# Fitting a minibinder to a Colletotrichum cyclin

A phenylalanine on a loop is the landmark of this site, with tyrosines and helix-borne charges nearby. The target is a cyclin from the Colletotrichum acutatum species complex, possibly just one domain of it, and the binder is a helical miniprotein of 89 residues. All structures and outcomes here are computed rather than measured, so real binding may differ.

Target sequence: MPDMSRFPDGIREMRPDIVRHLQVAHAMLGLLPETLFLSVNIVDRFCCEQSFCGEAYYKLIGCTALWIASKYIEAKGRVPSLKRLMQFIPEGYYRDERFFIRLEMDILTELK

Starting binder: SGERELREAERIERRIMRILRRALRRTRSPRMRRRLERLARASRRLSSWLSRKVNAGQPLGSPTLESALMRLEVNLAHAEELAREVRRE

Co-folded model of the target and the binder:
């Protein structure tokens, strides 16, 4: 039986799918290239500090990072609403906005 | 003290594992098997991490405990979604 207690580098395995997800959301939201680059940087830095990141949580980190990057780079009228960002969360996924707000706080606290 | 939160985390983790073990027995997709196994590992390791911190007597601030429980709740929602996908295979 495989040793289920040993965790492979799941972040490395999942990262291409997460970056692709961010690229799609970024394109559909019409955001600047710098916003995408910053959001990927935020994801990588936060996930480097986080052990045991599941696929769904990783996607939530991605969308939240895009929101943070948008607020930093985009003009105020171009920053997407949280409601609009939540539409990029996969079907059937928990859509409670409190998780987004809490996650934003956690990311900003960890990264400054 | 964190003992109440630890018991809640253990209850959530047990439900996650029950859902995932059932899905693992049913799925015919190697990709879905990898997704289910990854979620199981992430959930179990998060619960174990929390247990170690609480049992070692290290104080965890309320935000840290709340974040761990919220991550487990996200994992539970995702386990339920994957189980639905497996049933549609």
């Amino acid at each position: 039986m495989p040793d289920m207690s040993r965790f492979p580098d799941g972040i490395r395995e999942m990262r291409p799918d997460i970056v692709r997800h961010l690229q799609v959301a970024h394109a559909m939201l019409g955001l600047l290239p710098e916003t995408l680059f910053l959001s990927v940087n935020i994801v990588d830095r936060f996930c480097c500090e986080q052990s045991f990141c599941g696929e769904a949580y990783y996607k939530l980190i991605g969308c939240t990072a895009l929101w943070i990057a948008s607020k930093y780079i985009e003009a105020k009228g171009r920053v997407p609403s949280l409601k609009r960002l939540m539409q990029f969360i996969p079907e059937g996924y928990y859509r409670d906005e409190r998780f987004f707000i809490r996650l934003e706080m956690d990311i900003l606290t960890e990264l400054k | 003290s964190g003992e109440r939160e630890l018991r809640e985390a253990e209850r959530i983790e047990r439900r996650i594992m029950r859902i995932l073990r059932r899905a693992l027995r049913r799925t015919r997709s190697p990709r879905m098997r990898r997704r289910l196994e990854r979620l199981a590992r992430a959930s179990r390791r998060l619960s174990s991490w929390l247990s170690r911190k609480v049992n070692a007597g290290q104080p965890l601030g309320s935000p840290t405990l709340e974040s761990a429980l919220m991550r487990l709740e996200v994992n539970l929602a995702h386990a339920e979604e994957l189980a639905r996908e497996v049933r549609r295979e």

That phenylalanine is target F52. At the start, the binder's second helix lays R45 against it, while binder R35 and R38 form salt bridges with target E55 and E13. On the third helix, binder V74 nestles among target A56, Y57, L60 and F99, and binder M70 rests against target F99 and R102.

Each candidate is built from and compared with the template, the best design so far. Changes always refer to binder residues.

## 1. Positions 74 and 77

Q: What happens with V74->A/A77->M?

A: Computed binding goes down. In the template, V74 sits among target A56, Y57, L60 and F99, and A77 meets target Y94. The candidate cannot be placed reliably, so its contacts are unknown. Alanine may leave a gap and methionine may crowd the tyrosine, but the two effects cannot be separated.

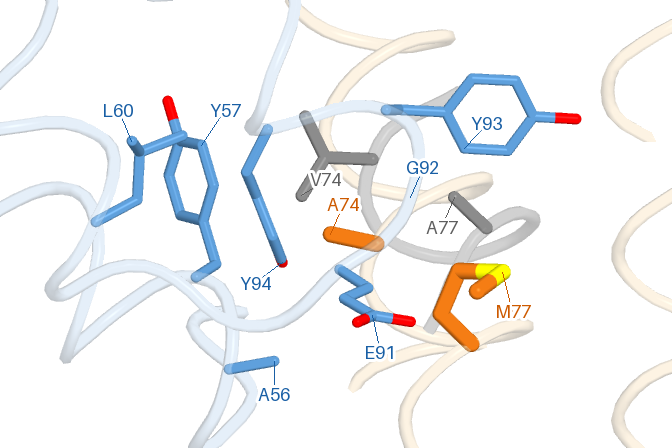
V74->A/A77->M near target A56, Y57, L60 and Y94, with old side chains gray, new ones orange and target residues blue. In every panel, a dashed line is a polar contact in that particular model; the discussion ignores those that don't recur across predictions.

## 2. Position 73

Q: How does E73->G fare?

A: It scores below the template. E73 only grazes target F99, yet with glycine there the binder has no dependable placement. So faint a contact hardly explains this. Glycine's flexibility may instead loosen the third helix right beside V74.

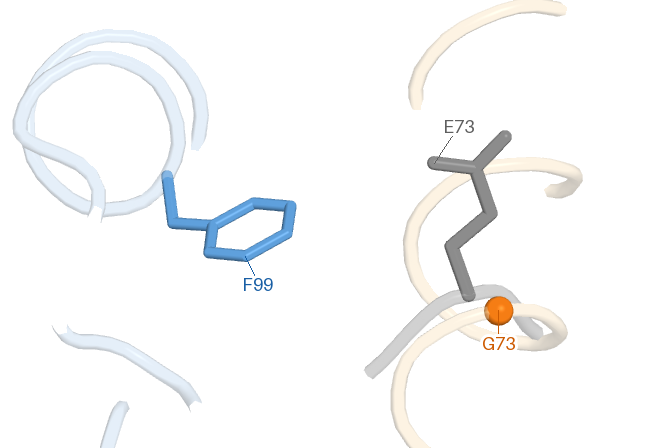
E73->G beside target F99.

## 3. Positions 44 and 74

Q: What should we expect from R44->I/V74->L?

A: The pair is expected to reduce affinity. R44 just brushes target M4, whereas V74 is surrounded by target A56, Y57, L60 and F99. The new arrangement is too uncertain to read. Leucine is hydrophobic like valine but longer and branched differently, so a poor fit is plausible, though isoleucine at 44 may contribute.

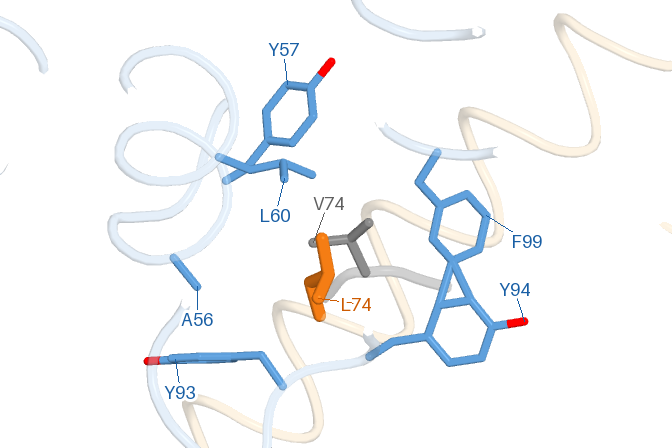
V74->L among target A56, Y57, L60 and F99.

## 4. Positions 42 and 81

Q: And two glutamines, A42->Q/E81->Q?

A: This candidate is inferior by the score. A42 lies at the fringe of target F52, C53 and G54, and E81 at the fringe of target P90, E91 and Y93. No trustworthy complex emerges. One change adds bulk near a loop and the other removes a charge, and the faint original contacts do not say which matters.

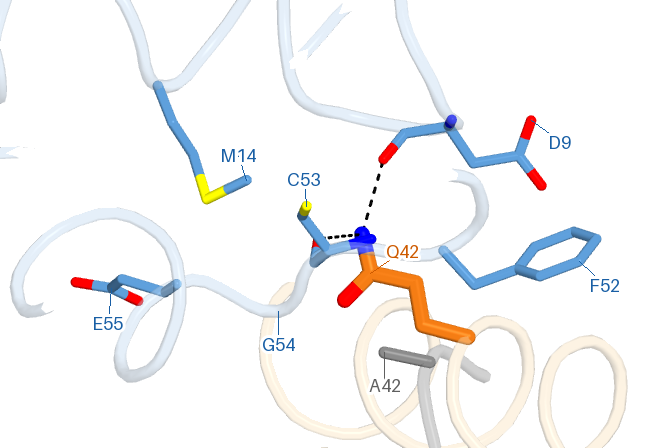
A42->Q facing target F52, C53 and G54.

## 5. Positions 73 and 74

Q: Where does E73->M/V74->Y leave us?

A: Computed binding goes down, and the binder's position is again unresolved. E73 has only marginal contact with target F99, while tyrosine at 74 must fit a large ring where valine meets target A56, Y57, L60 and F99. Alanine, leucine and tyrosine at 74 now all appear in losing candidates. That suggests a space suited to valine, although each comes with a second change.

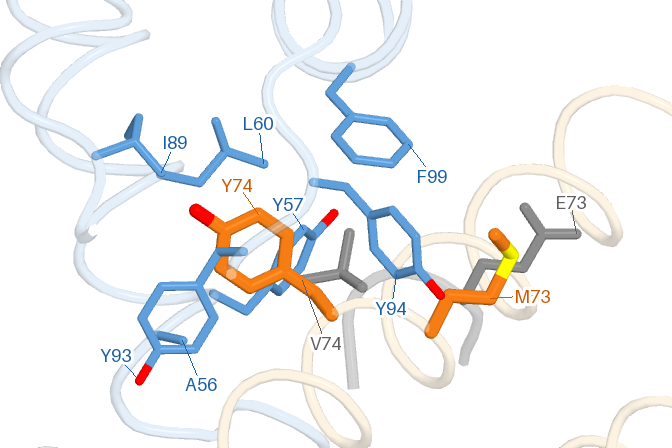
E73->M/V74->Y near target Y57, L60, Y94 and F99.

## 6. Position 78

Q: What does H78->E do next to target E55?

A: Computed binding goes up sharply, and this candidate becomes the template. Histidine simply leans against target E55 and A56. Glutamate keeps those contacts, hydrogen-bonds to the backbone of both residues and reaches target Y93. The binder also shifts, its R35 settling against target E55 while its R38 touches target G10 and gains a salt bridge with E55.

Why might one acid be welcome beside another? Target E55 and A56 begin a helix, where backbone NH groups typically lack partners and suit a carboxylate. Those bonds, with the binder's arginines nearby, probably outweigh the repulsion.

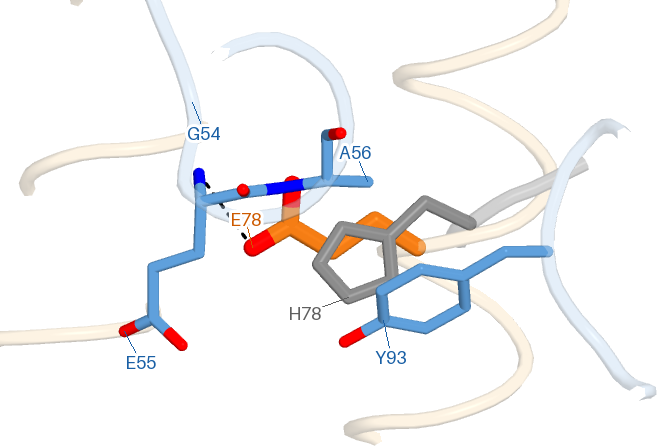
H78->E beside target G54, E55, A56 and Y93.

## 7. Positions 46 and 78

Q: How about two tyrosines, L46->Y/E78->Y?

A: The candidate scores far below the template. L46 touches target F52, and E78 bonds to the backbone of target E55 and A56. With the tyrosines, no reliable docking is found. Losing the carboxylate is a likely cause, given what it adds over histidine, but Y46 is not tested alone.

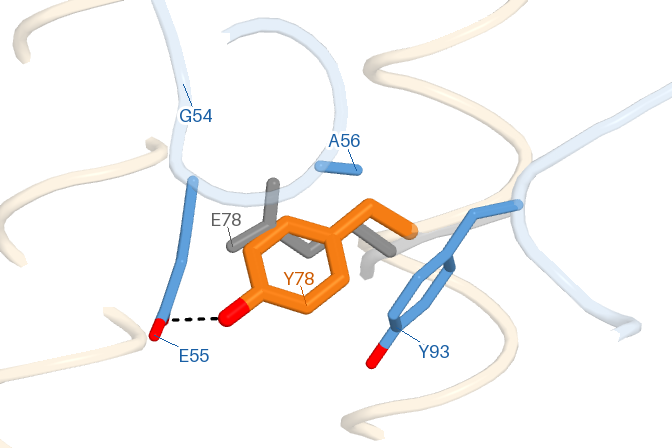
E78->Y beside target G54, E55, A56 and Y93.

## 8. Position 43

Q: What is the effect of S43->T?

A: Computed binding is essentially unchanged, and the template stays. Neither side chain on this part of the second helix keeps in touch with the target. A salt bridge between binder R31 and target D17 disappears, apparently at little cost.

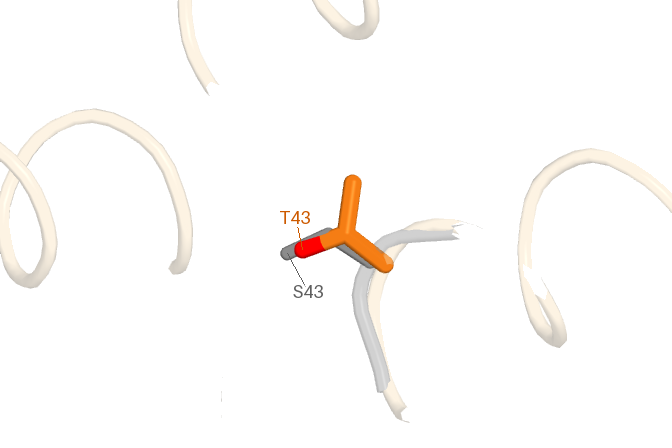
S43->T, with no target residue close enough to draw.

## 9. Positions 46 and 73

Q: What comes of L46->F/E73->M?

A: The pair is expected to enhance affinity, and it joins E78 in the template. The partners stay the same: position 46 meets target F52, and position 73, in the shifted arrangement, meets target Y94. Phenylalanine offers ring-to-ring contact, and methionine offers a flexible, nonpolar surface in place of a charge. Either or both may supply the gain, which comes despite loss of the bridge from binder R31 to target D17.

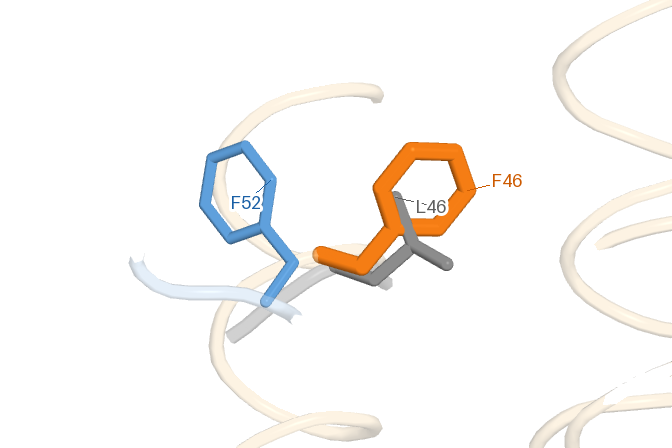
L46->F against target F52.

## 10. Position 70

Q: How does M70->W compare?

A: Tryptophan is expected to hurt. Methionine lies against target F99 and R102, whereas the larger ring keeps F99 but trades R102 for target R98. Binder A77 also loses touch with target Y94. The rigid ring may be displacing the third helix where a pliable chain can adapt.

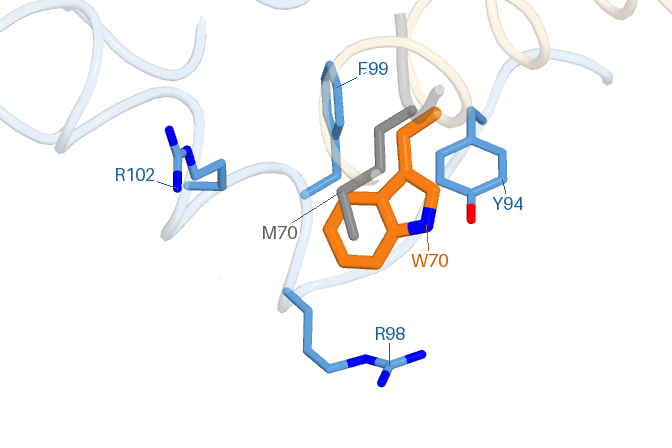
M70->W near target Y94, R98, F99 and R102.

## 11. Position 75

Q: What follows from N75->G?

A: Computed binding goes down. Neither residue has a lasting target contact, but binder S67 no longer rests against target R102. As with glycine at 73, a less stable third helix is a reasonable inference.

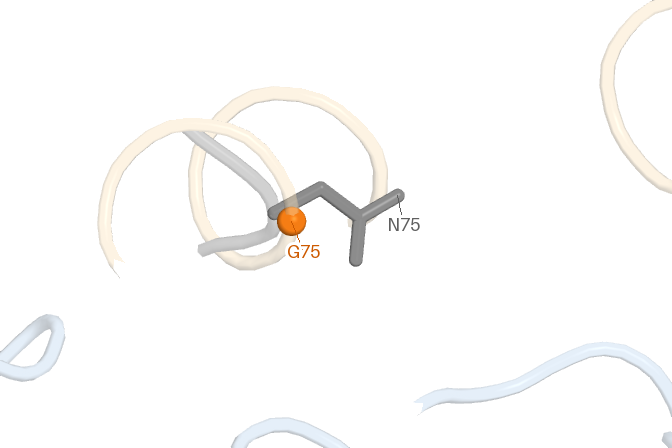
N75->G, with no target residue within drawing distance.

## 12. Position 56

Q: And A56->G, on the binder's second helix?

A: It scores about level with the template, which is kept. Neither alanine nor glycine engages the target here. This position lies near the end of its helix, where flexibility may cost less than it does at 73 or 75.

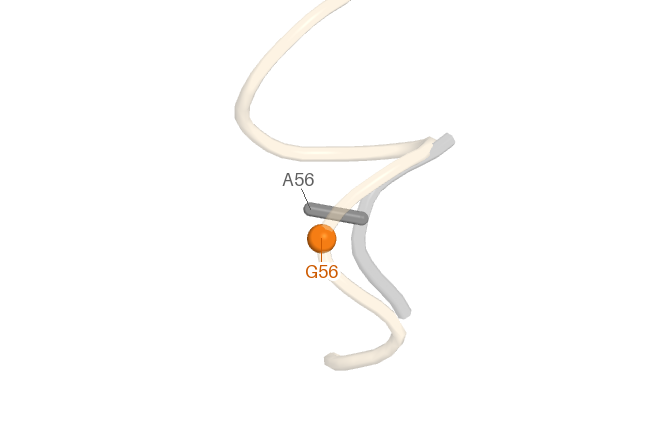
Binder A56->G, with no target residue near enough to show.

## 13. Positions 42 and 70

Q: What do we get from A42->L/M70->D?

A: Computed binding goes down steeply. Alanine touches target F52 and C53, but leucine retains only F52. Aspartate still meets target F99 and replaces methionine's packing against target R102 with a salt bridge. Meanwhile, binder S67, A77 and E78 lose their packing with target R102, Y94 and Y93, respectively. The new charge pair evidently cannot offset a poorer overall fit, for which either change could be responsible.

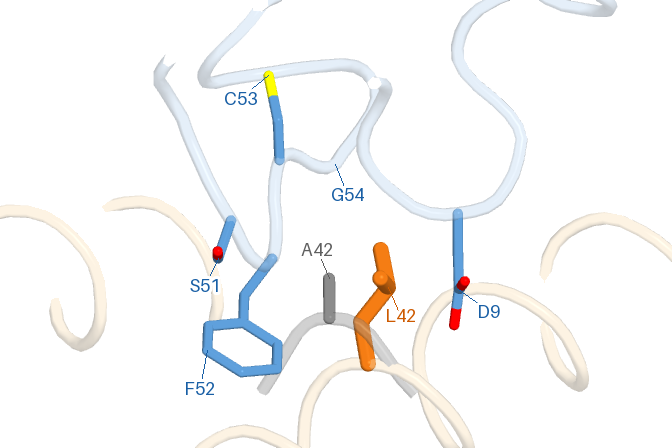
A42->L facing target S51, F52, C53 and G54.

## 14. Positions 42 and 81

Q: What if the pairing is A42->L/E81->D?

A: The result is far inferior by the score. Leucine again keeps target F52 and gives up C53. E81 lies against target Y93, which the shorter aspartate scarcely reaches. Binder V74 also loses target F99, and binder E78 loses Y93. Extra bulk at 42 may hold the helices away, and shorter reach at 81 may compound that.

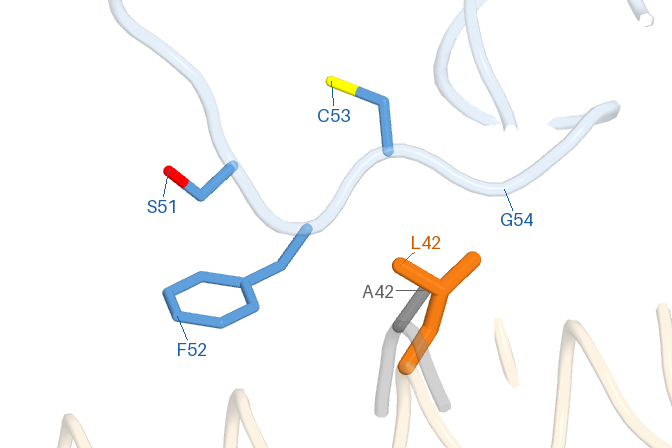
A42->L beside the target loop from S51 to G54.

## 15. Positions 46 and 71

Q: How does F46->V/R71->W turn out?

A: It is expected to reduce affinity greatly. Valine still touches target F52, though it has less surface to offer. R71 lies against target F52 and Y57 and hydrogen-bonds to target Q50 and Y57. Tryptophan keeps all of this except the Q50 bond.

Binder R45 gains a hydrogen bond to the backbone of target S51, but binder S67 and A77 lose their packing with target R102 and Y94. Thinner cover for F52 and the missing Q50 bond may both count.

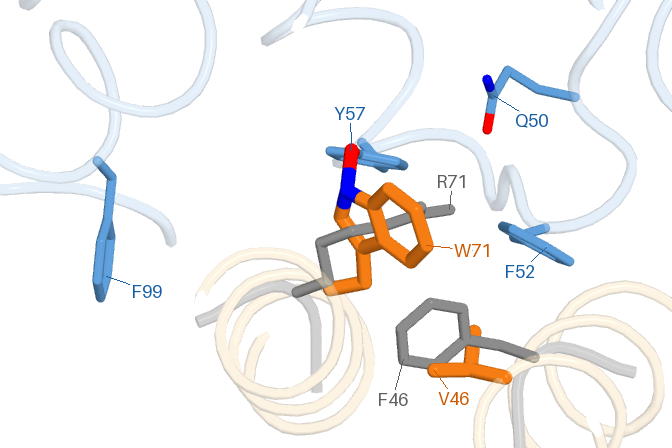
F46->V/R71->W around target Q50, F52, Y57 and F99.

## 16. Positions 42 and 73

Q: What is the verdict on A42->L/M73->E?

A: The candidate scores below the template. Leucine once more loses target C53 while keeping F52, and glutamate fails to maintain methionine's contact with target Y94. Binder V74 and A77 lose Y94 too, and binder R38 leaves target G10. This fits a role for methionine beside the tyrosine, but A42->L is present here and in two other losing candidates, so the cause remains ambiguous.

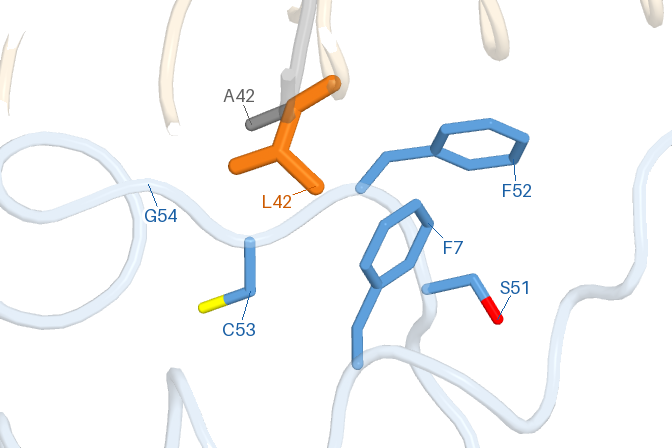
A42->L near target F7, F52, C53 and G54.

## The best design and what the target wants

The best design is candidate 9, which carries L46->F/E73->M/H78->E. It scores far above the start, and its interface is predicted with confidence.

Final binder: SGERELREAERIERRIMRILRRALRRTRSPRMRRRLERLARASRRFSSWLSRKVNAGQPLGSPTLESALMRLMVNLAEAEELAREVRRE

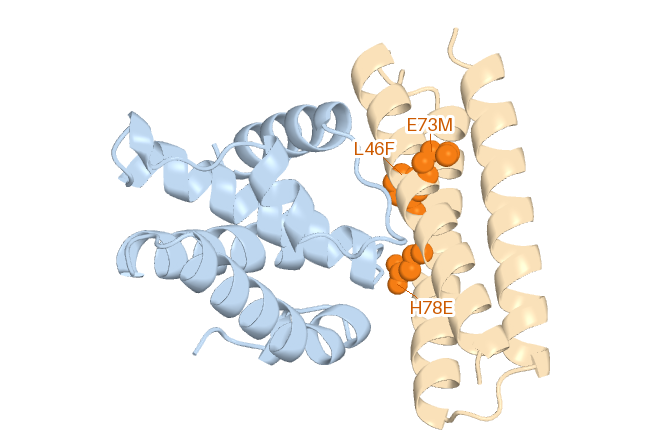
The final complex, with the target pale blue, the binder pale orange and side chains that differ from the start as orange spheres.

The predictions most clearly favor glutamate at binder position 78, bonding to the backbone of target E55 and A56. They also favor phenylalanine at 46 against target F52 together with methionine at 73 against target Y94, a gain seen only as a pair.

The modelled hydrophobic center is a compact valine at binder 74, flanked by flexible methionine at 70 and alanine at 77. Beside the target's F52 loop, the predictions lean toward a small alanine at binder 42 and an arginine at 71 that reaches target Q50 and Y57. A full-length glutamate at binder 81 meets target Y93. Other contacts are present but untested: binder R45 and W49 with target F52, R35 and R38 with the target's acidic patch at E13 and E55, and E66 and S67 with target R102 and D106.

On these predictions, avoid tryptophan at 70 and glycine at 73 or 75. With less certainty, since the changes come in pairs, avoid enlarging 42, resizing 74, shortening 81, putting aspartate at 70, or placing large rings at 71 or 78.